Scientist: The target is a glutaredoxin family protein from Gammaproteobacteria.

Its sequence is: MAAAALQLFSRRGCHLCEDFERALQAWLEVHAPGLALEVIDIDGDEDLRKRYNADVPLLMLGDRLVLQYFFESDRMAQVVRQHV

The starting antibody Fv, numbered sequentially along each chain, is: VH: EVQLQESGPSLVKPSQTLSLTCSVTGDSITRRLWSWIRKFPGNKLEYMGYIHSEENIYYHPSLKSRISITRDTSKNQYYLQLNSVTTEDTATYYCARDRGDYWGQGTSVTVSS VL: DIVLTQSPATLSVTPGDSVSLSCRASQSVDLNLHWYQQKSHESPRLLIKYTDLLASGIPSRFSGSGSGTDFTLSINSVETEDFGMYFCQQLYGSTSTFGGGTKLEIK

Predicted complex (target, then binder):
Amino acid sequence: MAAAALQLFSRRGCHLCEDFERALQAWLEVHAPGLALEVIDIDGDEDLRKRYNADVPLLMLGDRLVLQYFFESDRMAQVVRQHV
Amino acid sequence: EVQLQESGPSLVKPSQTLSLTCSVTGDSITRRLWSWIRKFPGNKLEYMGYIHSEENIYYHPSLKSRISITRDTSKNQYYLQLNSVTTEDTATYYCARDRGDYWGQGTSVTVSS
Amino acid sequence: DIVLTQSPATLSVTPGDSVSLSCRASQSVDLNLHWYQQKSHESPRLLIKYTDLLASGIPSRFSGSGSGTDFTLSINSVETEDFGMYFCQQLYGSTSTFGGGTKLEIK
């Protein structure tokens, strides 16, 4: 059974979200290819829309807030180091 | 190099609207978040809100009824409006990139009769 | 709101001393705690992000540690340009908040 996977809460048509996802996927491919990523469209669920509204993009690892709005490679490295 | 510069009045009367401008150079305001933060007498900092786009604006809940943050992308500027000010709004106002990685010089605003 | 309590309020030291400044959060903020320096008549400057990541251009004598609710900013061998105010900020809650600050002053 895999450990907790990354969850990127996102919204279609969100330029911040598109930029974040692109940077995150590129980083994971190089630095953590085995770490799973689930991209979650908050507009597909009314409860998610209410909860996350303007907070996207939001990157979580389990219950842990990793990054919000902008990708930061040093923060990602910090989180991956602690996870392993 | 990213630089931010606040401008606007240094004195505003109670019940009036405080209007400030942040001029940004070295980066485009169509990218990232652009914040307003203020520092009260006694060194207390308060995060007021940000704008990313007209559809992505955040306001501190305590200010939501009287704050407005807007932008003009053709001038690379964004703006703060704070309505119905009182003496408790006396502070140094800062604009900042994102939620604080680059700050403007700050502009001192006094609310007084 | 998450309340950040900084201590001490004032710390008087001689250049060359090593110091630690405390920031305590009213609830866990994980590692989403950042440190700023503000010298007299200047704007704040980001020193440390995410508890222990040194911001670009910041001297290595600055370091951060902690997690959850208890955080420390350390300055190894204080220099004369280090005197001023230090603030912590959390970005964990829906509303970002700052600590009340610690004034680092010359003895």

Colleague: All structures and binding effects here are inferred by computation, not observed.

Scientist: What does heavy D98Q with light Y92R do?

Colleague: Predicted binding is weaker. In the parent sequence, heavy D98 in CDR-H3 rests against target F70, and light Y92 in CDR-L3 against target L65. The variant cannot be placed reliably. A charged arginine may suit that leucine poorly, but either mutation could be responsible.

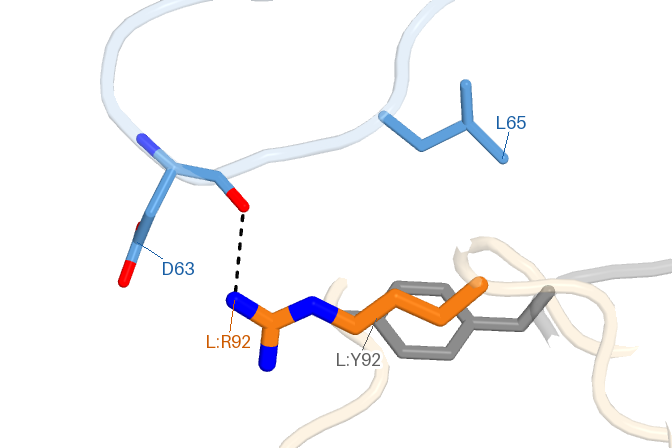
Light Y92R near target D63 and L65, with the old side chain gray, the new one orange and target residues blue. Here and below, any dashes link polar atoms that lie close in one sampled model; the text follows the consensus of the predictions, so the two can differ.

Scientist: And heavy Y50R/H52Y, in CDR-H2?

Colleague: This variant ranks higher and becomes the parent sequence. Arginine keeps the hydrogen bond that heavy Y50 makes to target Y69 and also reaches the backbone of target A54. Heavy Y52 lies against target L16, as histidine does, and adds a hydrogen bond to its backbone. These gains plausibly outweigh a lost bond between heavy R99 and target Q68.

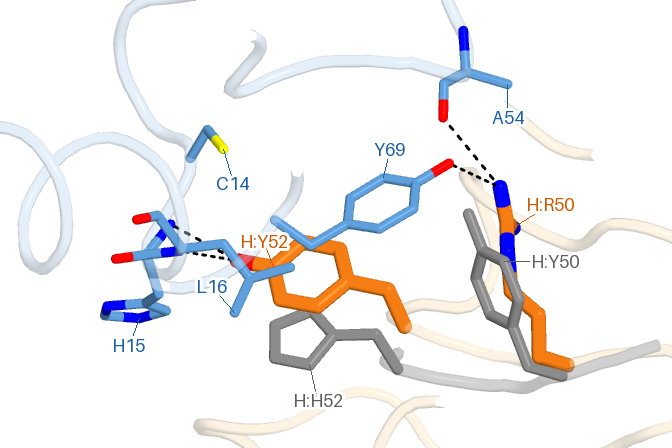
Heavy Y50R/H52Y with target L16, A54 and Y69.

Scientist: How about heavy L33D with light S94Q?

Colleague: It is far less likely to bind, by the model, and has no dependable pose. Heavy L33 in CDR-H1 sits against target Y69, while light S94 in CDR-L3 hydrogen-bonds to target D55. Burying aspartate beside an aromatic ring is probably costly, though glutamine may contribute.

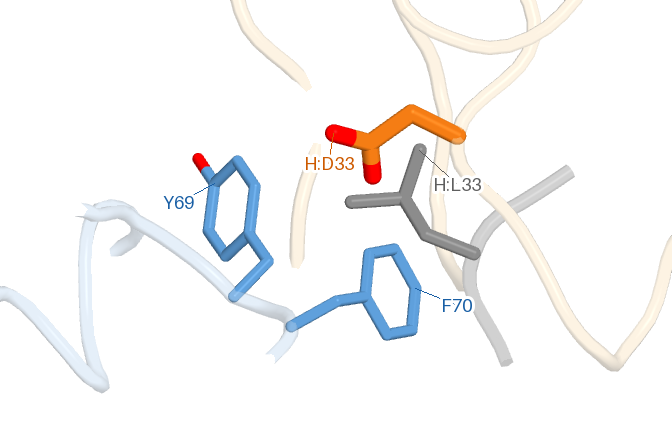
Heavy L33D beside target Y69 and F70.

Scientist: What happens with light D30T/Y50K/S94N?

Colleague: Predicted binding is much weaker, and the placement is uncertain. Light D30 in CDR-L1 gives up the charge that pairs with target R64. Light Y50 in CDR-L2 loses a ring that fits against target L67, E72 and R75 and hydrogen-bonds to E72. Either loss could matter, and the target D55 contact has a new partner too.

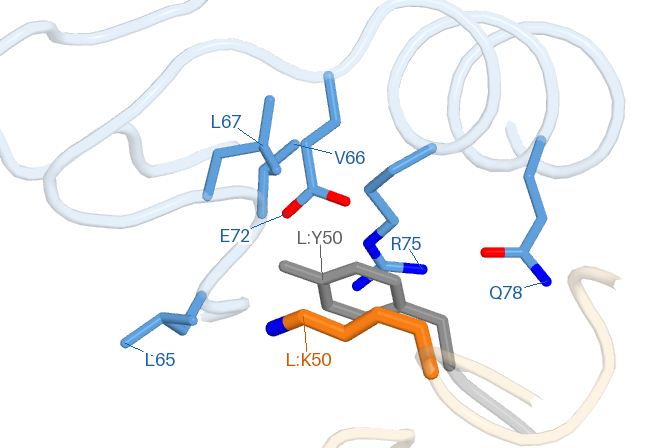
Light Y50K, overlaid on the parent's pose, with target L67, E72, R75 and Q78.

Scientist: And heavy R31H with light Y92F/S94T?

Colleague: The ranking is about the same, so the parent sequence stays. Heavy 31 in CDR-H1 only grazes the target with either residue. Light F92 still meets target L65, and light T94 still bonds to target D55. These conservative swaps seem to preserve the useful chemistry, although light Y50 slips off target L67.

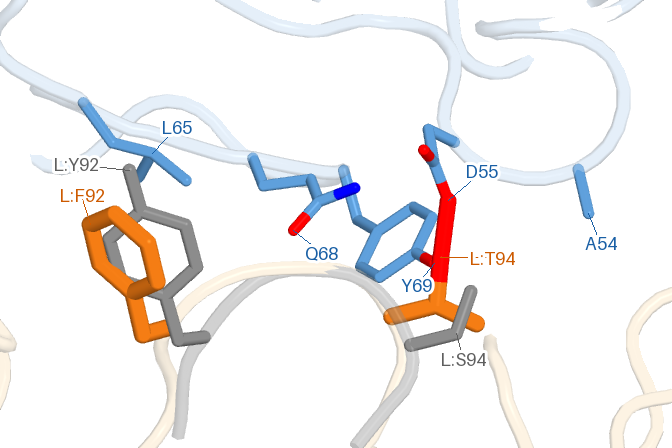
Light Y92F/S94T near target D55, L65 and Y69.

Scientist: What about heavy R31P/R50A?

Colleague: It ranks far lower, with no trustworthy pose. Alanine cannot make heavy R50's hydrogen bonds to target A54 and Y69. Heavy R31 only brushes target L16, but proline could distort its loop, so the cause remains shared or unclear.

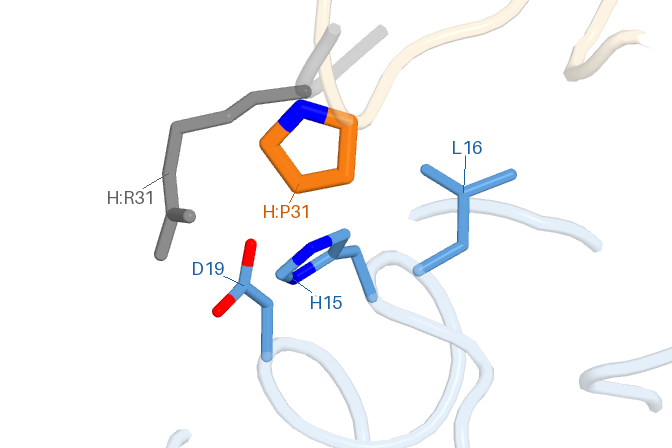
Heavy R31P, overlaid on the parent's pose, near target H15, L16 and D19.

Scientist: How does heavy Y52F with light S94R fare?

Colleague: Predicted binding is essentially unchanged. Heavy F52 stays against target L16 but lacks the hydroxyl that bonds to its backbone. Light R94 replaces serine's hydrogen bond to target D55 with a salt bridge. The effects may cancel, or both may be small.

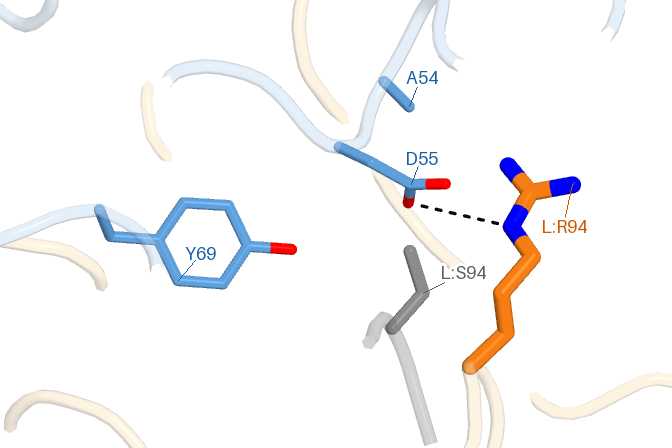
Light S94R with target A54, D55 and Y69.

Scientist: And light S94N alone?

Colleague: It ranks level with the parent sequence. Asparagine keeps the bond to target D55 and adds one to target Y69, without evident benefit. This points to light D30T or Y50K as the trouble in the earlier variant containing it.

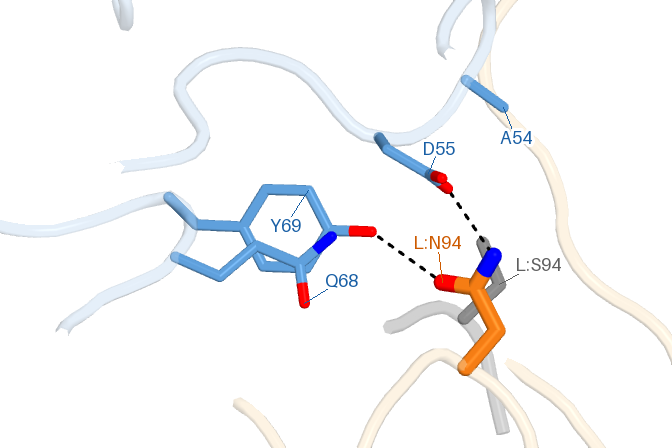
Light S94N with target D55 and Y69.

Scientist: What does heavy Y52R with light D30S/S94R give?

Colleague: By the model, it is much less likely to bind, and its position is unresolved. Light R94 is tolerated in another variant, so suspicion falls on removing the heavy Y52 ring from target L16, or the light D30 charge from target R64.

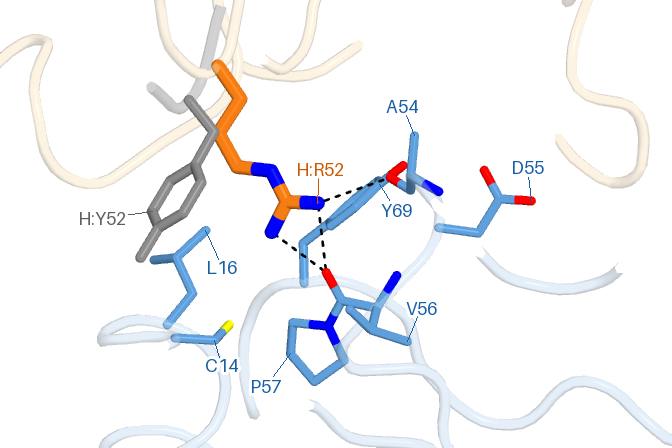
Heavy Y52R near target L16, D55, V56 and Y69.

Scientist: And heavy Y52H?

Colleague: The ranking hardly moves. Histidine keeps contact with target L16 without the backbone bond. Heavy R50 gains a salt bridge to target D55, while light Y50 leaves target L67. Since this restores the original histidine, heavy Y50R probably accounts for the earlier gain.

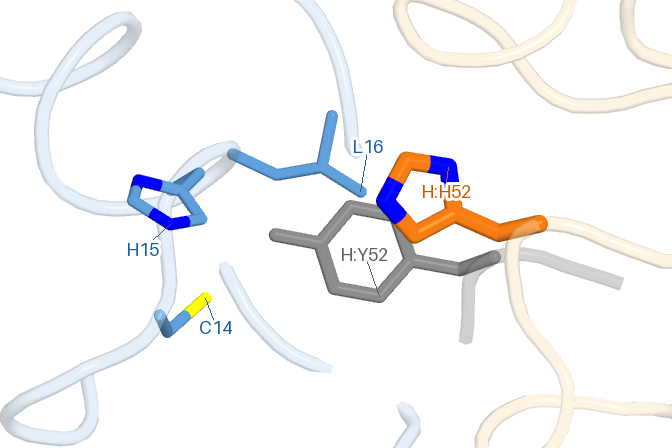
Heavy Y52H beside target C14, H15 and L16.

Scientist: How about heavy Y52N with light N32T?

Colleague: Predicted binding is weaker. Heavy N52 still touches target L16 but loses the backbone bond. Light 32 in CDR-L1, only loosely near target L65 and R75, now skims just L65. Light Y50 no longer rests on target E72, while heavy E54 and N56 gain contacts around target C14, H15 and A54. These mixed changes don't clearly explain the drop.

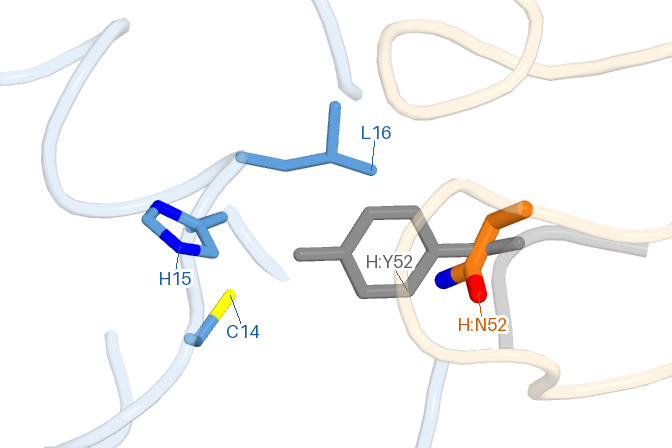
Heavy Y52N beside target C14, H15 and L16.

Scientist: What about heavy R31E/Y52L with light Y92L?

Colleague: This one ranks far higher and is the new parent sequence. Heavy L52 trades the backbone bond for nonpolar contact spanning target L16, Y69 and F70. Heavy N56 gains hydrogen bonds to target Y69 and the A54 backbone. A snugger fit there is a plausible cause, since heavy E31 sits near the like-charged target D19 and light L92 loses steady contact with target L65. Heavy D98 and light Y50 also let go of target F70 and L67, respectively. Still, no mutation is isolated.

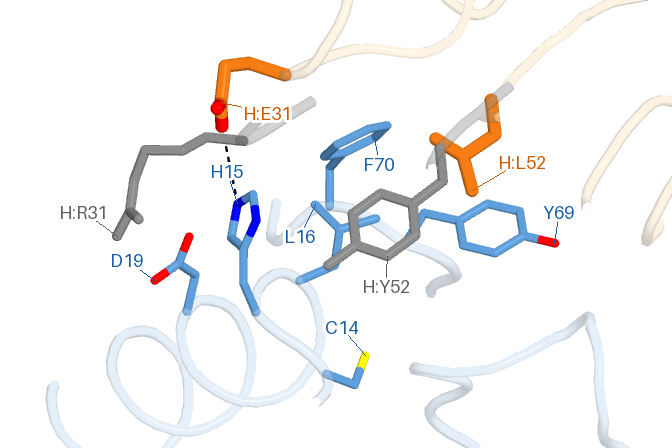
Heavy R31E/Y52L with target L16, D19, Y69 and F70.

Scientist: And light L31G, in CDR-L1?

Colleague: Predicted binding is stronger, and the mutation is carried forward. Leucine leans on target Q78, whereas glycine only skims target R75. Its neighbors gain, however: light D30 and N32 hydrogen-bond to the backbone of target L65, and D30's backbone bonds to target R75. Glycine probably lets the loop settle closer, outweighing the loss of the salt bridge from light D30 to target R64 and of heavy R32's contact with target F70.

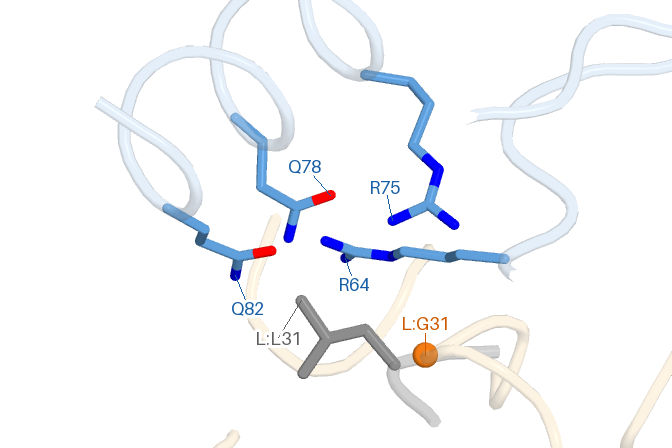
Light L31G near target R64, R75 and Q78.

Scientist: What does heavy L52R/N56Y with light L92Y do?

Colleague: It ranks about equal, leaving the parent sequence in place. Heavy R52 keeps target L16 and bonds to the target V56 backbone, but leaves Y69 and F70, which other heavy residues pick up. Heavy Y56 swaps asparagine's bonds for one to target R11 and rests on A54. Light 92 now touches target L65 as either residue, and heavy R99 loses its salt bridge to target E72. Gains and losses appear to balance.

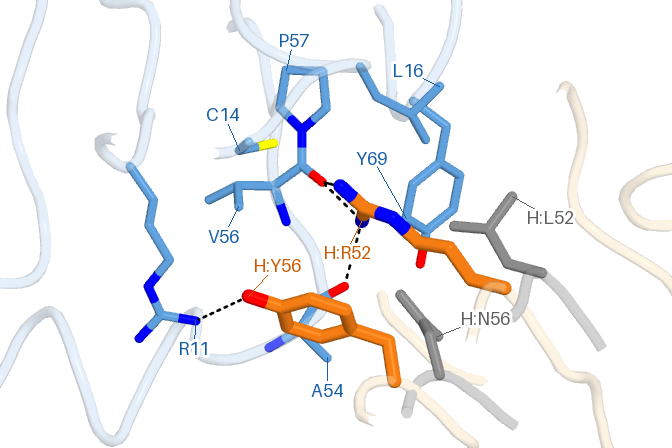
Heavy L52R/N56Y with target R11, L16, A54, V56 and Y69.

Scientist: And heavy L52E with light D52N?

Colleague: The model makes it far less likely to bind. Light 52 in CDR-L2 hydrogen-bonds to target Q78 either way. Heavy E52 touches target L16 but loses Y69 and F70. Heavy N56's hydrogen bonds and heavy R99's salt bridge also vanish, despite new contacts from heavy R32, L33 and R50. A carboxylate in this hydrophobic patch is the likelier cause, though it is not isolated.

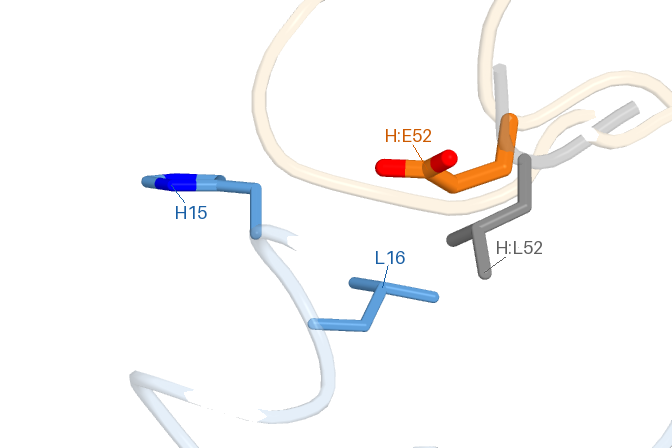
Heavy L52E near target H15 and L16, with the parent overlaid on the variant's pose.

Scientist: Which design comes out best overall?

Colleague: The one with heavy R31E/Y50R/H52L and light L31G/Y92L. It ranks far higher than the start, with a confidently predicted interface.

Its sequence is: VH: EVQLQESGPSLVKPSQTLSLTCSVTGDSITERLWSWIRKFPGNKLEYMGRILSEENIYYHPSLKSRISITRDTSKNQYYLQLNSVTTEDTATYYCARDRGDYWGQGTSVTVSS VL: DIVLTQSPATLSVTPGDSVSLSCRASQSVDGNLHWYQQKSHESPRLLIKYTDLLASGIPSRFSGSGSGTDFTLSINSVETEDFGMYFCQQLLGSTSTFGGGTKLEIK

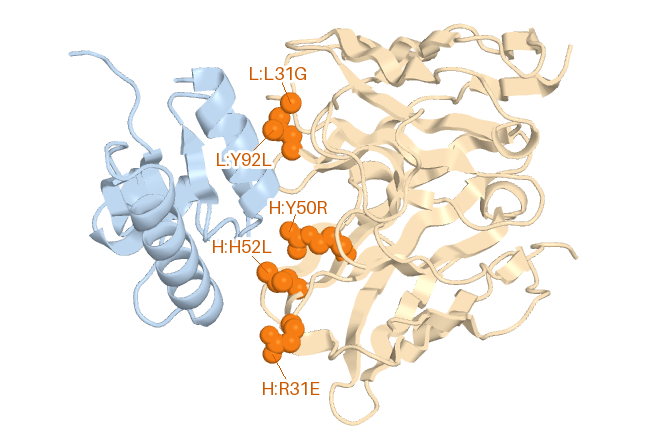
The final complex, with the target pale blue, the binder pale orange and side chains differing from the start as orange spheres.

Scientist: So what does this target want from a binder?

Colleague: The predictions favor nonpolar side chains at heavy 33 and 52, covering target L16, Y69 and F70, with heavy R50 and N56 supplying hydrogen bonds around Y69 and A54. Target E72 and D74 are met by positive charges, from heavy R99 and light framework K49. Light Y50, D52 and L53 provide a ring, a polar partner and a hydrophobic surface around target R75 and Q78. Glycine is favored at light 31, apparently helping light D30 and N32 reach the target L65 backbone. Leucine or an aromatic suits light 92, and light 94 accepts several polar partners for target D55.

The predictions caution against acids at heavy 33 or 52, arginine at light 92, and replacing heavy R50, light D30 or light Y50, although each warning comes from variants with several mutations.